An arginine sits in a loop of this target, a DinB-like domain-containing protein from Bacteroidota, with a glutamate on one side of it and an asparagine and a leucine on the other. That stretch and the nearby helices formed the site for a nanobody of 115 residues. Every structure and every effect on binding described here came from a computer model, and none was measured.

The target: MIKDCNINLTELQDLLLKLTDEQYHHKSEILSGASIGQHLRHVVEFYVCLLFGASKQKINYGNRERNLEIETNRKFAINKIMEIKNQLTTLNLNQRLFLEIESYAMDTSIERELLYNLEHSIHHQALIKVGLIEQHIGDLVTEEFGVAPSTIKYRKQIQY

The starting nanobody: EVQLVESGGGLVQTGDSLRLSCAASGSLASVDEVAWFRQAPGKQRELVARVTRSGTINYADFAKVRFTISRDTAKQTVYLQMSSLRPEDTAVYYCAVDNDDTSYWGQGTQVTVSS

Predicted starting complex, target first:
């Protein structure tokens, strides 16, 4: 699980290295005024929320700390991803947590929340890819960018 | 749905003070973050100051002593009081608001500090 999250985060980091800051915070019409940076911020903030919650044995993504700097400063975002990747290696996958959603709390684990963050990242990557295509820079990522690993595996099986 | 308009920029001398204002078209009472950013030509947009919903204030290192962020929720306005201005403070200053995972940005106001 941690390896899969790190691979996915590396794909985001590699994209950020190829973008200009103007491309990063450009407001996309197809995304209803959202930028690539806004989608990237959502992914980064959720991982930060998970890491903070691991120390507190409690996660609330709705009450997570917001940081506009992530969506507007590409170098800052790259550094945040690097910090996340380093901290992920210290997690205990079997650690139990509580997930709070409005008036509910439910049992969860680090491994379950890592899976959620991976799927959440893939979702935002698919939207980022739309933003890249709108700017005529869709070739900065592969066809697998923003595609679930199970879908990639299925496509390879059909081709053989 | 929130529109932001910055004002109060201009040309000033080293050592001067300026107060920037950011008028919001909607409520600032329940927003998740209000902030000032700046961008000099050829540089990255950088945080100046922010206020969270809980009232926590963060300043960039260059701003900690010389700048003050505040807001007046009754007037739907965010302020940046800048003192002891230096030529390196020359930039376009942007007001930003985050609410429920949606960010809103103003058009910016130019501040130019001459030696």
């Amino acid at each position: 699980m941690i390896k899969d999250c790190n691979i996915n985060l590396t794909e985001l980091q590699d994209l950020l290295l190829k973008l200009t800051d103007e491309q990063y915070h450009h407001k996309s019409e197809i995304l209803s005024g959202a930028s690539i940076g806004q989608h990237l911020r959502h992914v980064v903030e959720f991982y930060v929320c998970l890491l903070f919650g691991a120390s507190k044995q409690k996660i609330n993504y709705g009450n997570r700390e917001r940081n506009l700097e992530i969506e507007t400063n590409r170098k800052f975002a790259i550094n945040k991803i690097m910090e996340i990747k380093n901290q992920l290696t210290t997690l205990n996958l079997n650690q139990r947590l509580f997930l709070e959603i409005e008036s509910y709390a439910m049992d969860t684990s680090i491994e379950r929340e890592l899976l959620y963050n991976l799927e959440h990242s893939i979702h935002h990557q698919a939207l980022i890819k739309v933003g890249l295509i709108e700017q005529h820079i869709g070739d900065l990522v592969t066809e697998e960018f923003g595609v679930a690993p199970s879908t990639i595996k299925y496509r390879k099986q059909i081709q053989y | 749905e929130v529109q932001l308009v910055e004002s109060g920029g201009g040309l000033v001398q080293t050592g001067d003070s300026l107060r920037l204002s950011c008028a919001a078209s909607g409520s600032l009472a329940s927003v998740d973050e209000v902030a000032w950013f700046r961008q000099a030509p050829g540089k990255q947009r950088e945080l100046v100051a922010r206020v969270t919903r809980s009232g926590t204030i963060n300043y960039a290192d260059f701003a900690k002593v010389r700048f003050t962020i505040s807001r007046d929720t009754a007037k739907q306005t965010v302020y940046l009081q800048m003192s002891s201005l230096r030529p390196e403070d020359t930039a376009v200053y942007y007001c930003a608001v985050d609410n429920d995972d949606t960010s809103y940005w103003g058009q910016g106001t130019q501040v130019t500090v001459s030696s």

Residues are numbered sequentially along each chain, with no antibody numbering scheme. Each step mutated the best design so far, called the template.

The first step changed the binder's Arg50 to Tyr in CDR2 and Val97 to Thr in CDR3. Arg50 had formed a salt bridge with the target's Glu65 and a hydrogen bond to the backbone of its Arg66, while Val97 grazed its Leu68. The variant was predicted to be a far weaker binder than the template, and was dropped. The model could not place it reliably. Losing the salt bridge may have mattered, but so may putting a polar group at 97.

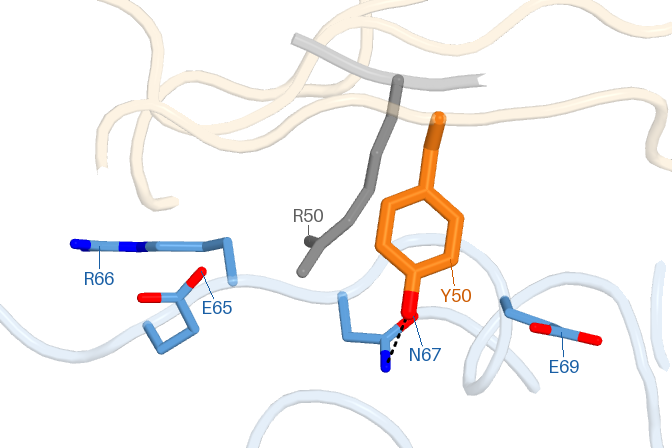
Arg50 to Tyr near Glu65, Arg66, Asn67 and Glu69, with the old side chain gray, the new one orange and target residues blue. Here and below, any dashes link polar atoms that lie close in one sampled model; the text goes by what most predictions agree on, which may be fewer bonds.

Next came Asp32 to Asn and Glu33 to Met, both in CDR1. The old residues had rested against the target's Arg66 and Leu68, respectively. When the pair was introduced, predicted binding improved, and this became the template. Asn32 only brushed Arg66, but Met33 packed against both Arg66 and Leu68. Elsewhere, the binder's Ser103 gained a backbone hydrogen bond to Gln38, and its Asp101 lost a salt bridge to Arg64. Methionine plausibly suits a leucine and an arginine's greasy stem better than glutamate does, though either mutation could explain the gain.

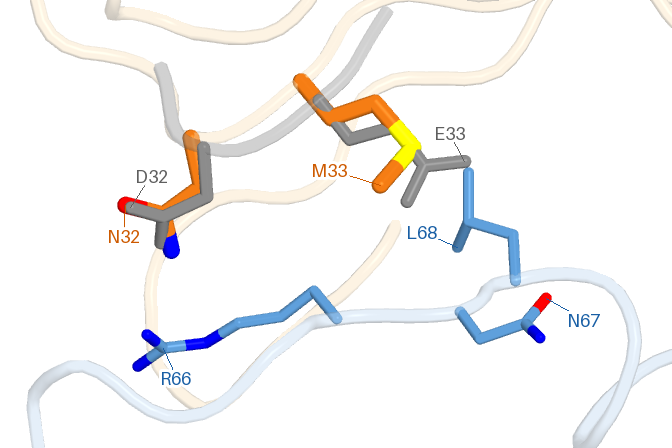
Glu33 to Met and Asp32 to Asn beside the target's Arg66, Asn67 and Leu68.

The third step changed Ala35 to Leu in CDR1, where the alanine had lightly touched the target's Leu68. Introducing leucine sharply lowered the predicted affinity, and the template stayed. No trustworthy pose emerged. There was probably too little room for a larger side chain, even a hydrophobic one.

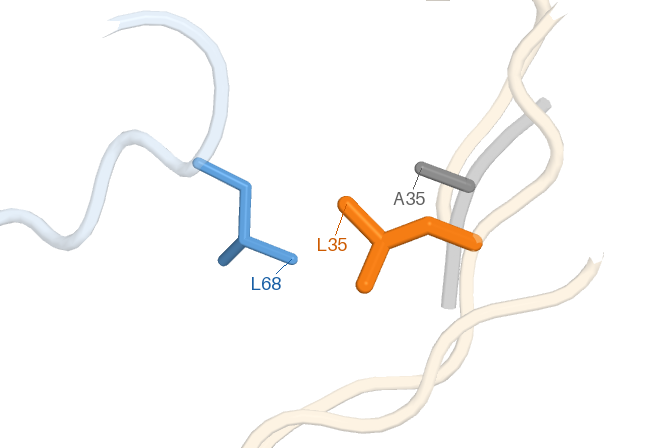
Ala35 to Leu beside the target's Leu68.

Ala35 to Leu was then combined with Asp98 to Asn in CDR3. Asp98 had made a salt bridge with the target's Arg41 and lain against Arg66 and Leu68. With both present, modelled binding appeared greatly diminished, and neither was kept. The pose was again uncertain. Since Leu35 alone had done as much, this said little about Asp98.

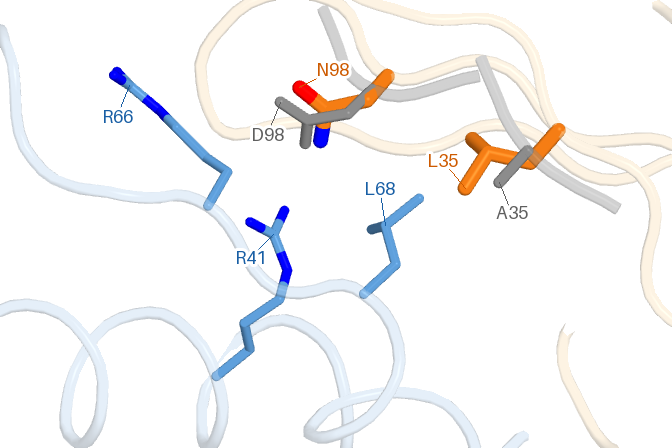
Asp98 to Asn and Ala35 to Leu with the target's Arg41, Arg66 and Leu68.

The fifth step paired Arg50 to Tyr with Ser103 to Arg in CDR3. Arg50 had bridged to the target's Glu65, and Ser103 had hydrogen-bonded to Gln38 and Glu71. The variant was about the same as the template in predicted binding and did not replace it. The nanobody shifted: Tyr50 packed on Asn67 and Leu68 and hydrogen-bonded to the Leu68 backbone, while Arg103 formed a salt bridge with Glu71 but approached the like-charged Arg41. New contacts may have offset lost ones. Tyrosine at 50 was thus tolerable in at least one setting.

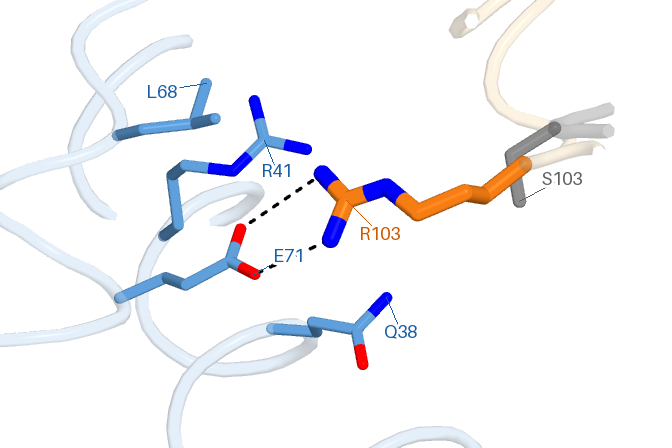
Ser103 to Arg among the target's Gln38, Arg41, Leu68 and Glu71, with the old binder laid onto the new pose.

Then Asp101, a CDR3 residue that at this point only skimmed the target's His42, was changed to Val. With valine introduced, predicted binding weakened, so the aspartate stayed. Val101 made no lasting contact. So small a change in contacts hardly explains the loss, but the aspartate's charge may have been useful near the target's Arg64 and Arg66.

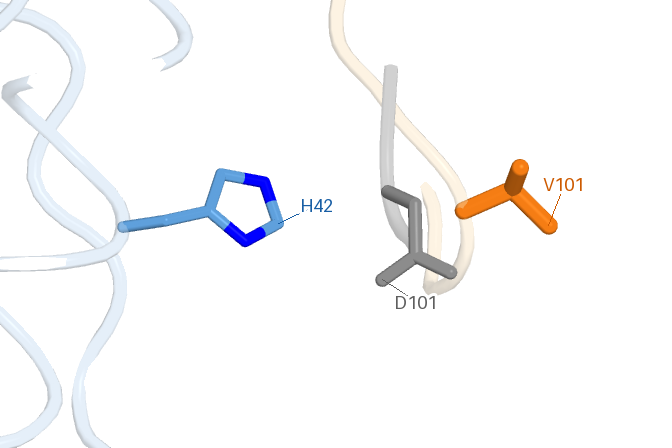
Asp101 to Val near the target's His42.

The seventh step changed Ser30 to Arg in CDR1 and Asp100 to Gln in CDR3. Ser30 had no consistent contact, and Asp100 just reached the target's Arg64. Introducing the two raised the predicted affinity, and both were carried forward. Arg30 also stayed clear of the target, and Gln100 merely grazed Arg64 and Arg66. The contacts do not account for the gain, and neither mutation can be singled out.

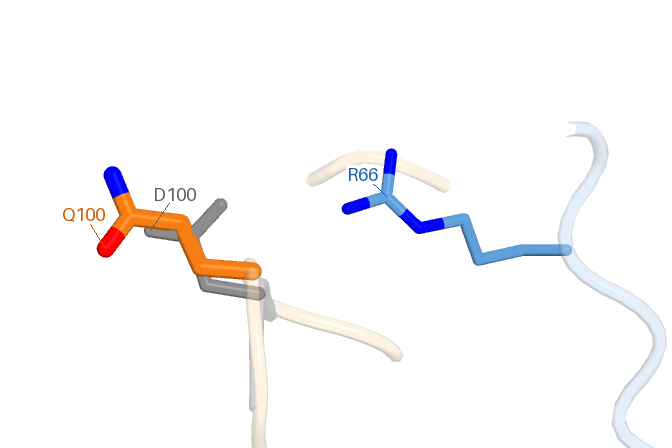
Asp100 to Gln near the target's Arg66.

Asn32 to Asp and Ser103 to Asp followed. Asn32 had now been packing on the target's Arg66, and Ser103 still bonded to Gln38 and Glu71. In their presence, computed binding appeared much diminished, and the template was unchanged. The model found no dependable arrangement. An aspartate at 103 would face the negative Glu71, so repulsion is a reasonable guess, though Asp32 may have contributed.

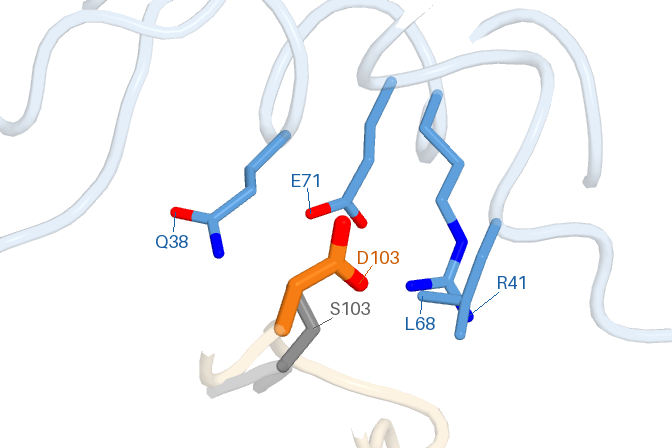
Ser103 to Asp with the target's Gln38, Arg41, Leu68 and Glu71, the variant laid onto the earlier pose.

The ninth step made Asn32 to Ser and Arg50 to Glu. Asn32 had leaned on the target's Arg66, while Arg50 was by now only in light contact with Glu65 and Arg66. This variant was a much weaker predicted binder and was set aside. It had no convincing pose. Reversing the charge at 50 would bring an acid toward the target's Glu65 and Glu69, a likely cost that could not be separated from the serine's effect.

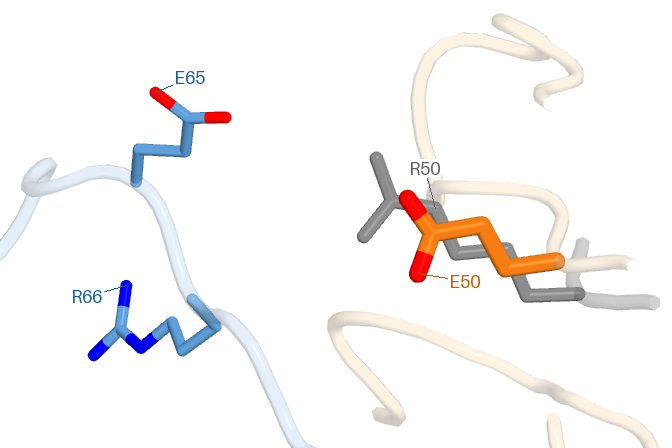
Arg50 to Glu near the target's Glu65 and Arg66.

Next were Ala35 to His and, in CDR3, Ala96 to Ser. Both alanines had been at the edge of contact with the target's Leu68. When these were introduced, predicted binding weakened severely, and both alanines stayed. The complex could not be modelled with confidence. Histidine, like leucine, may be too bulky for position 35, although Ser96 was never tested alone.

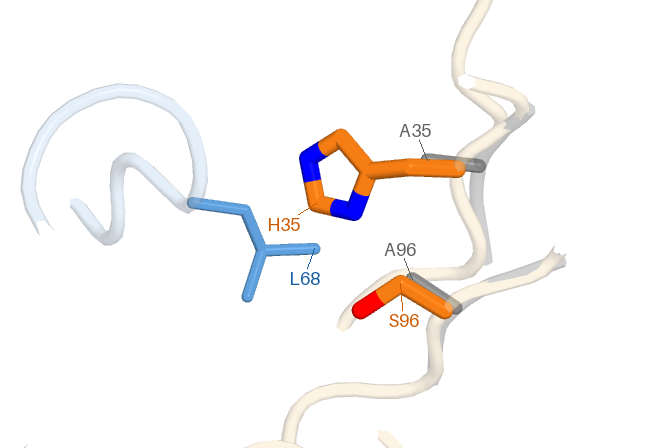
Ala35 to His and Ala96 to Ser around the target's Leu68, the variant laid onto the earlier pose.

The eleventh step combined Asp101 to Asn with Ser103 to Asp. Asp101 had packed on the target's His42, and Ser103 had bonded to Gln38 and Glu71. Introducing them lowered the expected affinity steeply, and they were discarded. Again no pose was reliable. Together they moved a negative charge away from the target's loop arginines and toward Glu71, and either half of that move could have hurt.

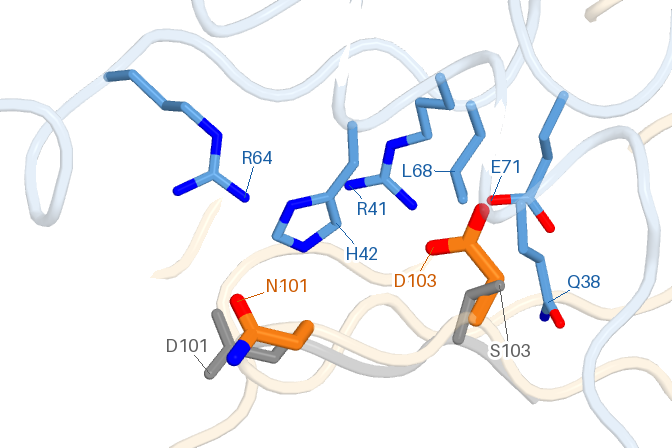
Ser103 to Asp and Asp101 to Asn with the target's Gln38, Arg41, His42, Arg64, Leu68 and Glu71, the variant laid onto the earlier pose.

Then Thr52, a CDR2 residue with no regular target contact, was changed to Gln. In the presence of glutamine, predicted binding appeared greatly enhanced, and this became the template. Gln52 packed on the target's Glu65 and hydrogen-bonded to the Arg66 backbone. The binder's Arg50 gained a hydrogen bond to Asn67 and a salt bridge with Glu69, while its Phe37 and Arg45 lost their packing on Thr72. The longer side chain apparently reached a loop that threonine could not, and may have helped Arg50 settle against it.

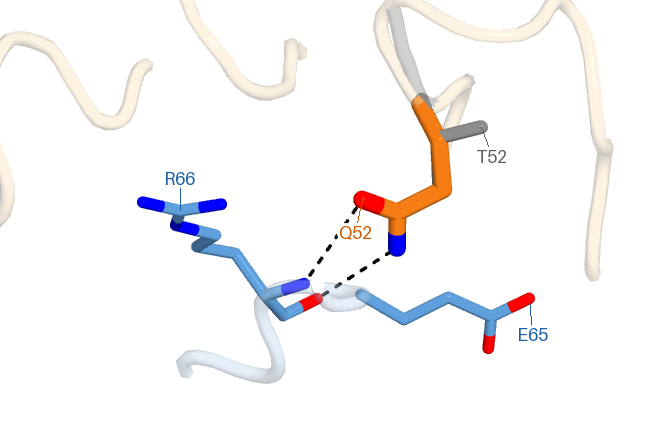
Thr52 to Gln beside the target's Glu65 and Arg66, with the old binder laid onto the new pose.

The thirteenth step changed that Gln52 to Arg, replacing the residue that lay on Glu65 and bonded to the Arg66 backbone. The variant was predicted to be a weaker binder, so glutamine remained. Arg52 kept the backbone bond and formed a salt bridge with Glu65, but the binder's Asp98 lost its own salt bridge to Arg66, and other contacts rearranged. An exposed ion pair may not have repaid that disturbance.

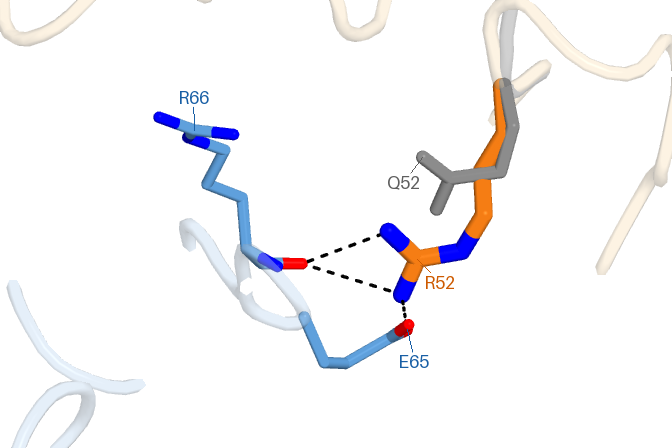
Gln52 to Arg beside the target's Glu65 and Arg66, with the old binder laid onto the new pose.

Asn32 to Asp was then tried with Asp101 to Leu. Asn32 had rested on the target's Arg66. In this template Asp101 packed on His42 and formed salt bridges with Arg64 and Arg66, despite lying near the like-charged Glu45. When the pair was introduced, modelled binding was greatly weakened, and it was not kept. Asp32 still touched Arg66 and Leu101 still touched His42, but the salt bridges from 101 were gone, which is the likeliest cause.

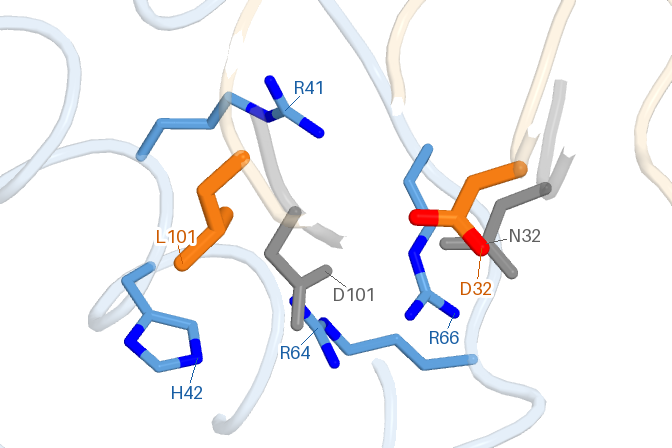
Asp101 to Leu and Asn32 to Asp with the target's Arg41, His42, Arg64 and Arg66.

The fifteenth step made Arg50 to His and Asp101 to Glu. Arg50 had engaged the target's Asn67 and Glu69, and Asp101 its His42, Arg64 and Arg66. Introducing these markedly lowered the predicted affinity, and the template held. No credible pose was found. Histidine is shorter than arginine and mostly neutral, while glutamate keeps aspartate's charge but holds it farther out, so either could have spoiled a salt bridge.

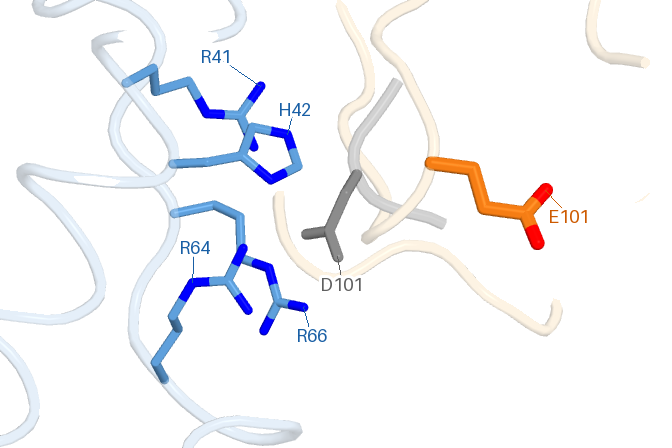
Asp101 to Glu with the target's Arg41, His42, Arg64 and Arg66, the variant laid onto the earlier pose.

Asn32 to Ser came next, with Asp101 to Phe. Asn32 had lain against the target's Arg66, and Asp101 had paired with both loop arginines. With these mutations, computed binding appeared heavily diminished, and neither was retained. Ser32 preserved the packing on Arg66, whereas Phe101 had no stable contact. That suggests the lost charge at 101 again, though it does not clear the serine.

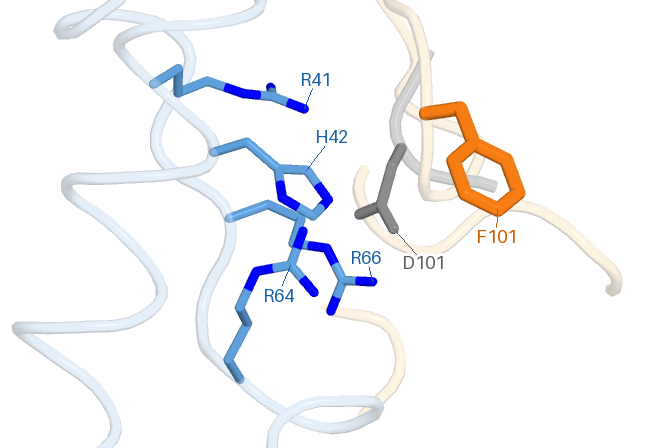
Asp101 to Phe with the target's Arg41, His42, Arg64 and Arg66.

The seventeenth step joined Asn32 to Asp with Arg50 to Ser. The old residues had touched the target's Arg66, and its Asn67 and Glu69, respectively. The variant was a weaker predicted binder and was passed over. Asp32 stayed on Arg66, but Ser50 no longer held the target. The binder's Asn58 gained a hydrogen bond to Glu65, and its Gln44 lost one to Asn73. Serine was probably too short to replace arginine, though Asp32 may share the responsibility.

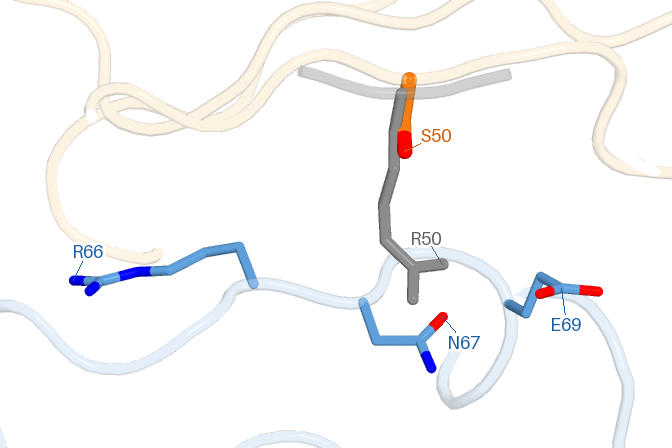
Arg50 to Ser near the target's Arg66, Asn67 and Glu69.

The best design overall was the one from the twelfth step, carrying Ser30 to Arg, Asp32 to Asn, Glu33 to Met, Thr52 to Gln and Asp100 to Gln. It was predicted to bind far better than the start, with a confidently modelled interface.

Its sequence: EVQLVESGGGLVQTGDSLRLSCAASGSLARVNMVAWFRQAPGKQRELVARVQRSGTINYADFAKVRFTISRDTAKQTVYLQMSSLRPEDTAVYYCAVDNQDTSYWGQGTQVTVSS

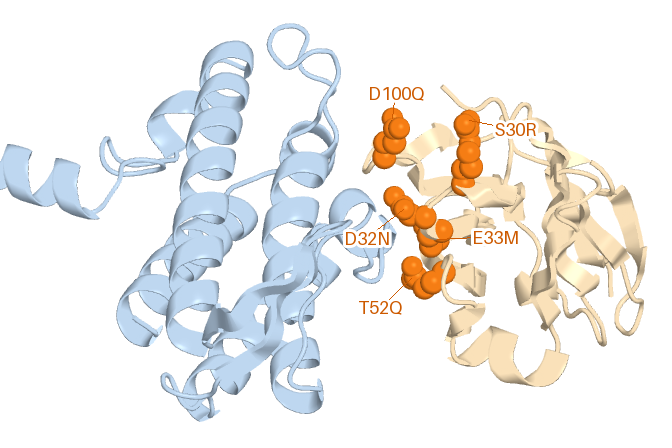
The final complex, with the target pale blue, the binder pale orange and side chains that differ from the start as orange spheres.

The predictions favor a binder that grips the target from Arg64 to Glu69 and matches its alternating charges. The clearest gain came from a long, neutral glutamine at binder position 52, reaching Glu65 and the Arg66 backbone, where it outdid both threonine and arginine. Arginine at 50 suited Asn67 and Glu69. Aspartates at 98 and 101 met the target's arginines, and every variant that replaced Asp101 fared worse, though only valine was tried alone.

Around the target's Arg66 and Leu68, the favored design placed Asn32 and Met33, which arrived together, with the framework's Phe37 and Trp105 also covering Leu68. Ser103 and Gln44, neither charged, supplied hydrogen bonds to the target's Glu71 and to its Asp21 and Asn73. The predictions argue against bulk at 35 and hydrophobic side chains at 101. More tentatively, since these mutations only came in pairs, they disfavor an acid at 103 and an acidic or short side chain at 50.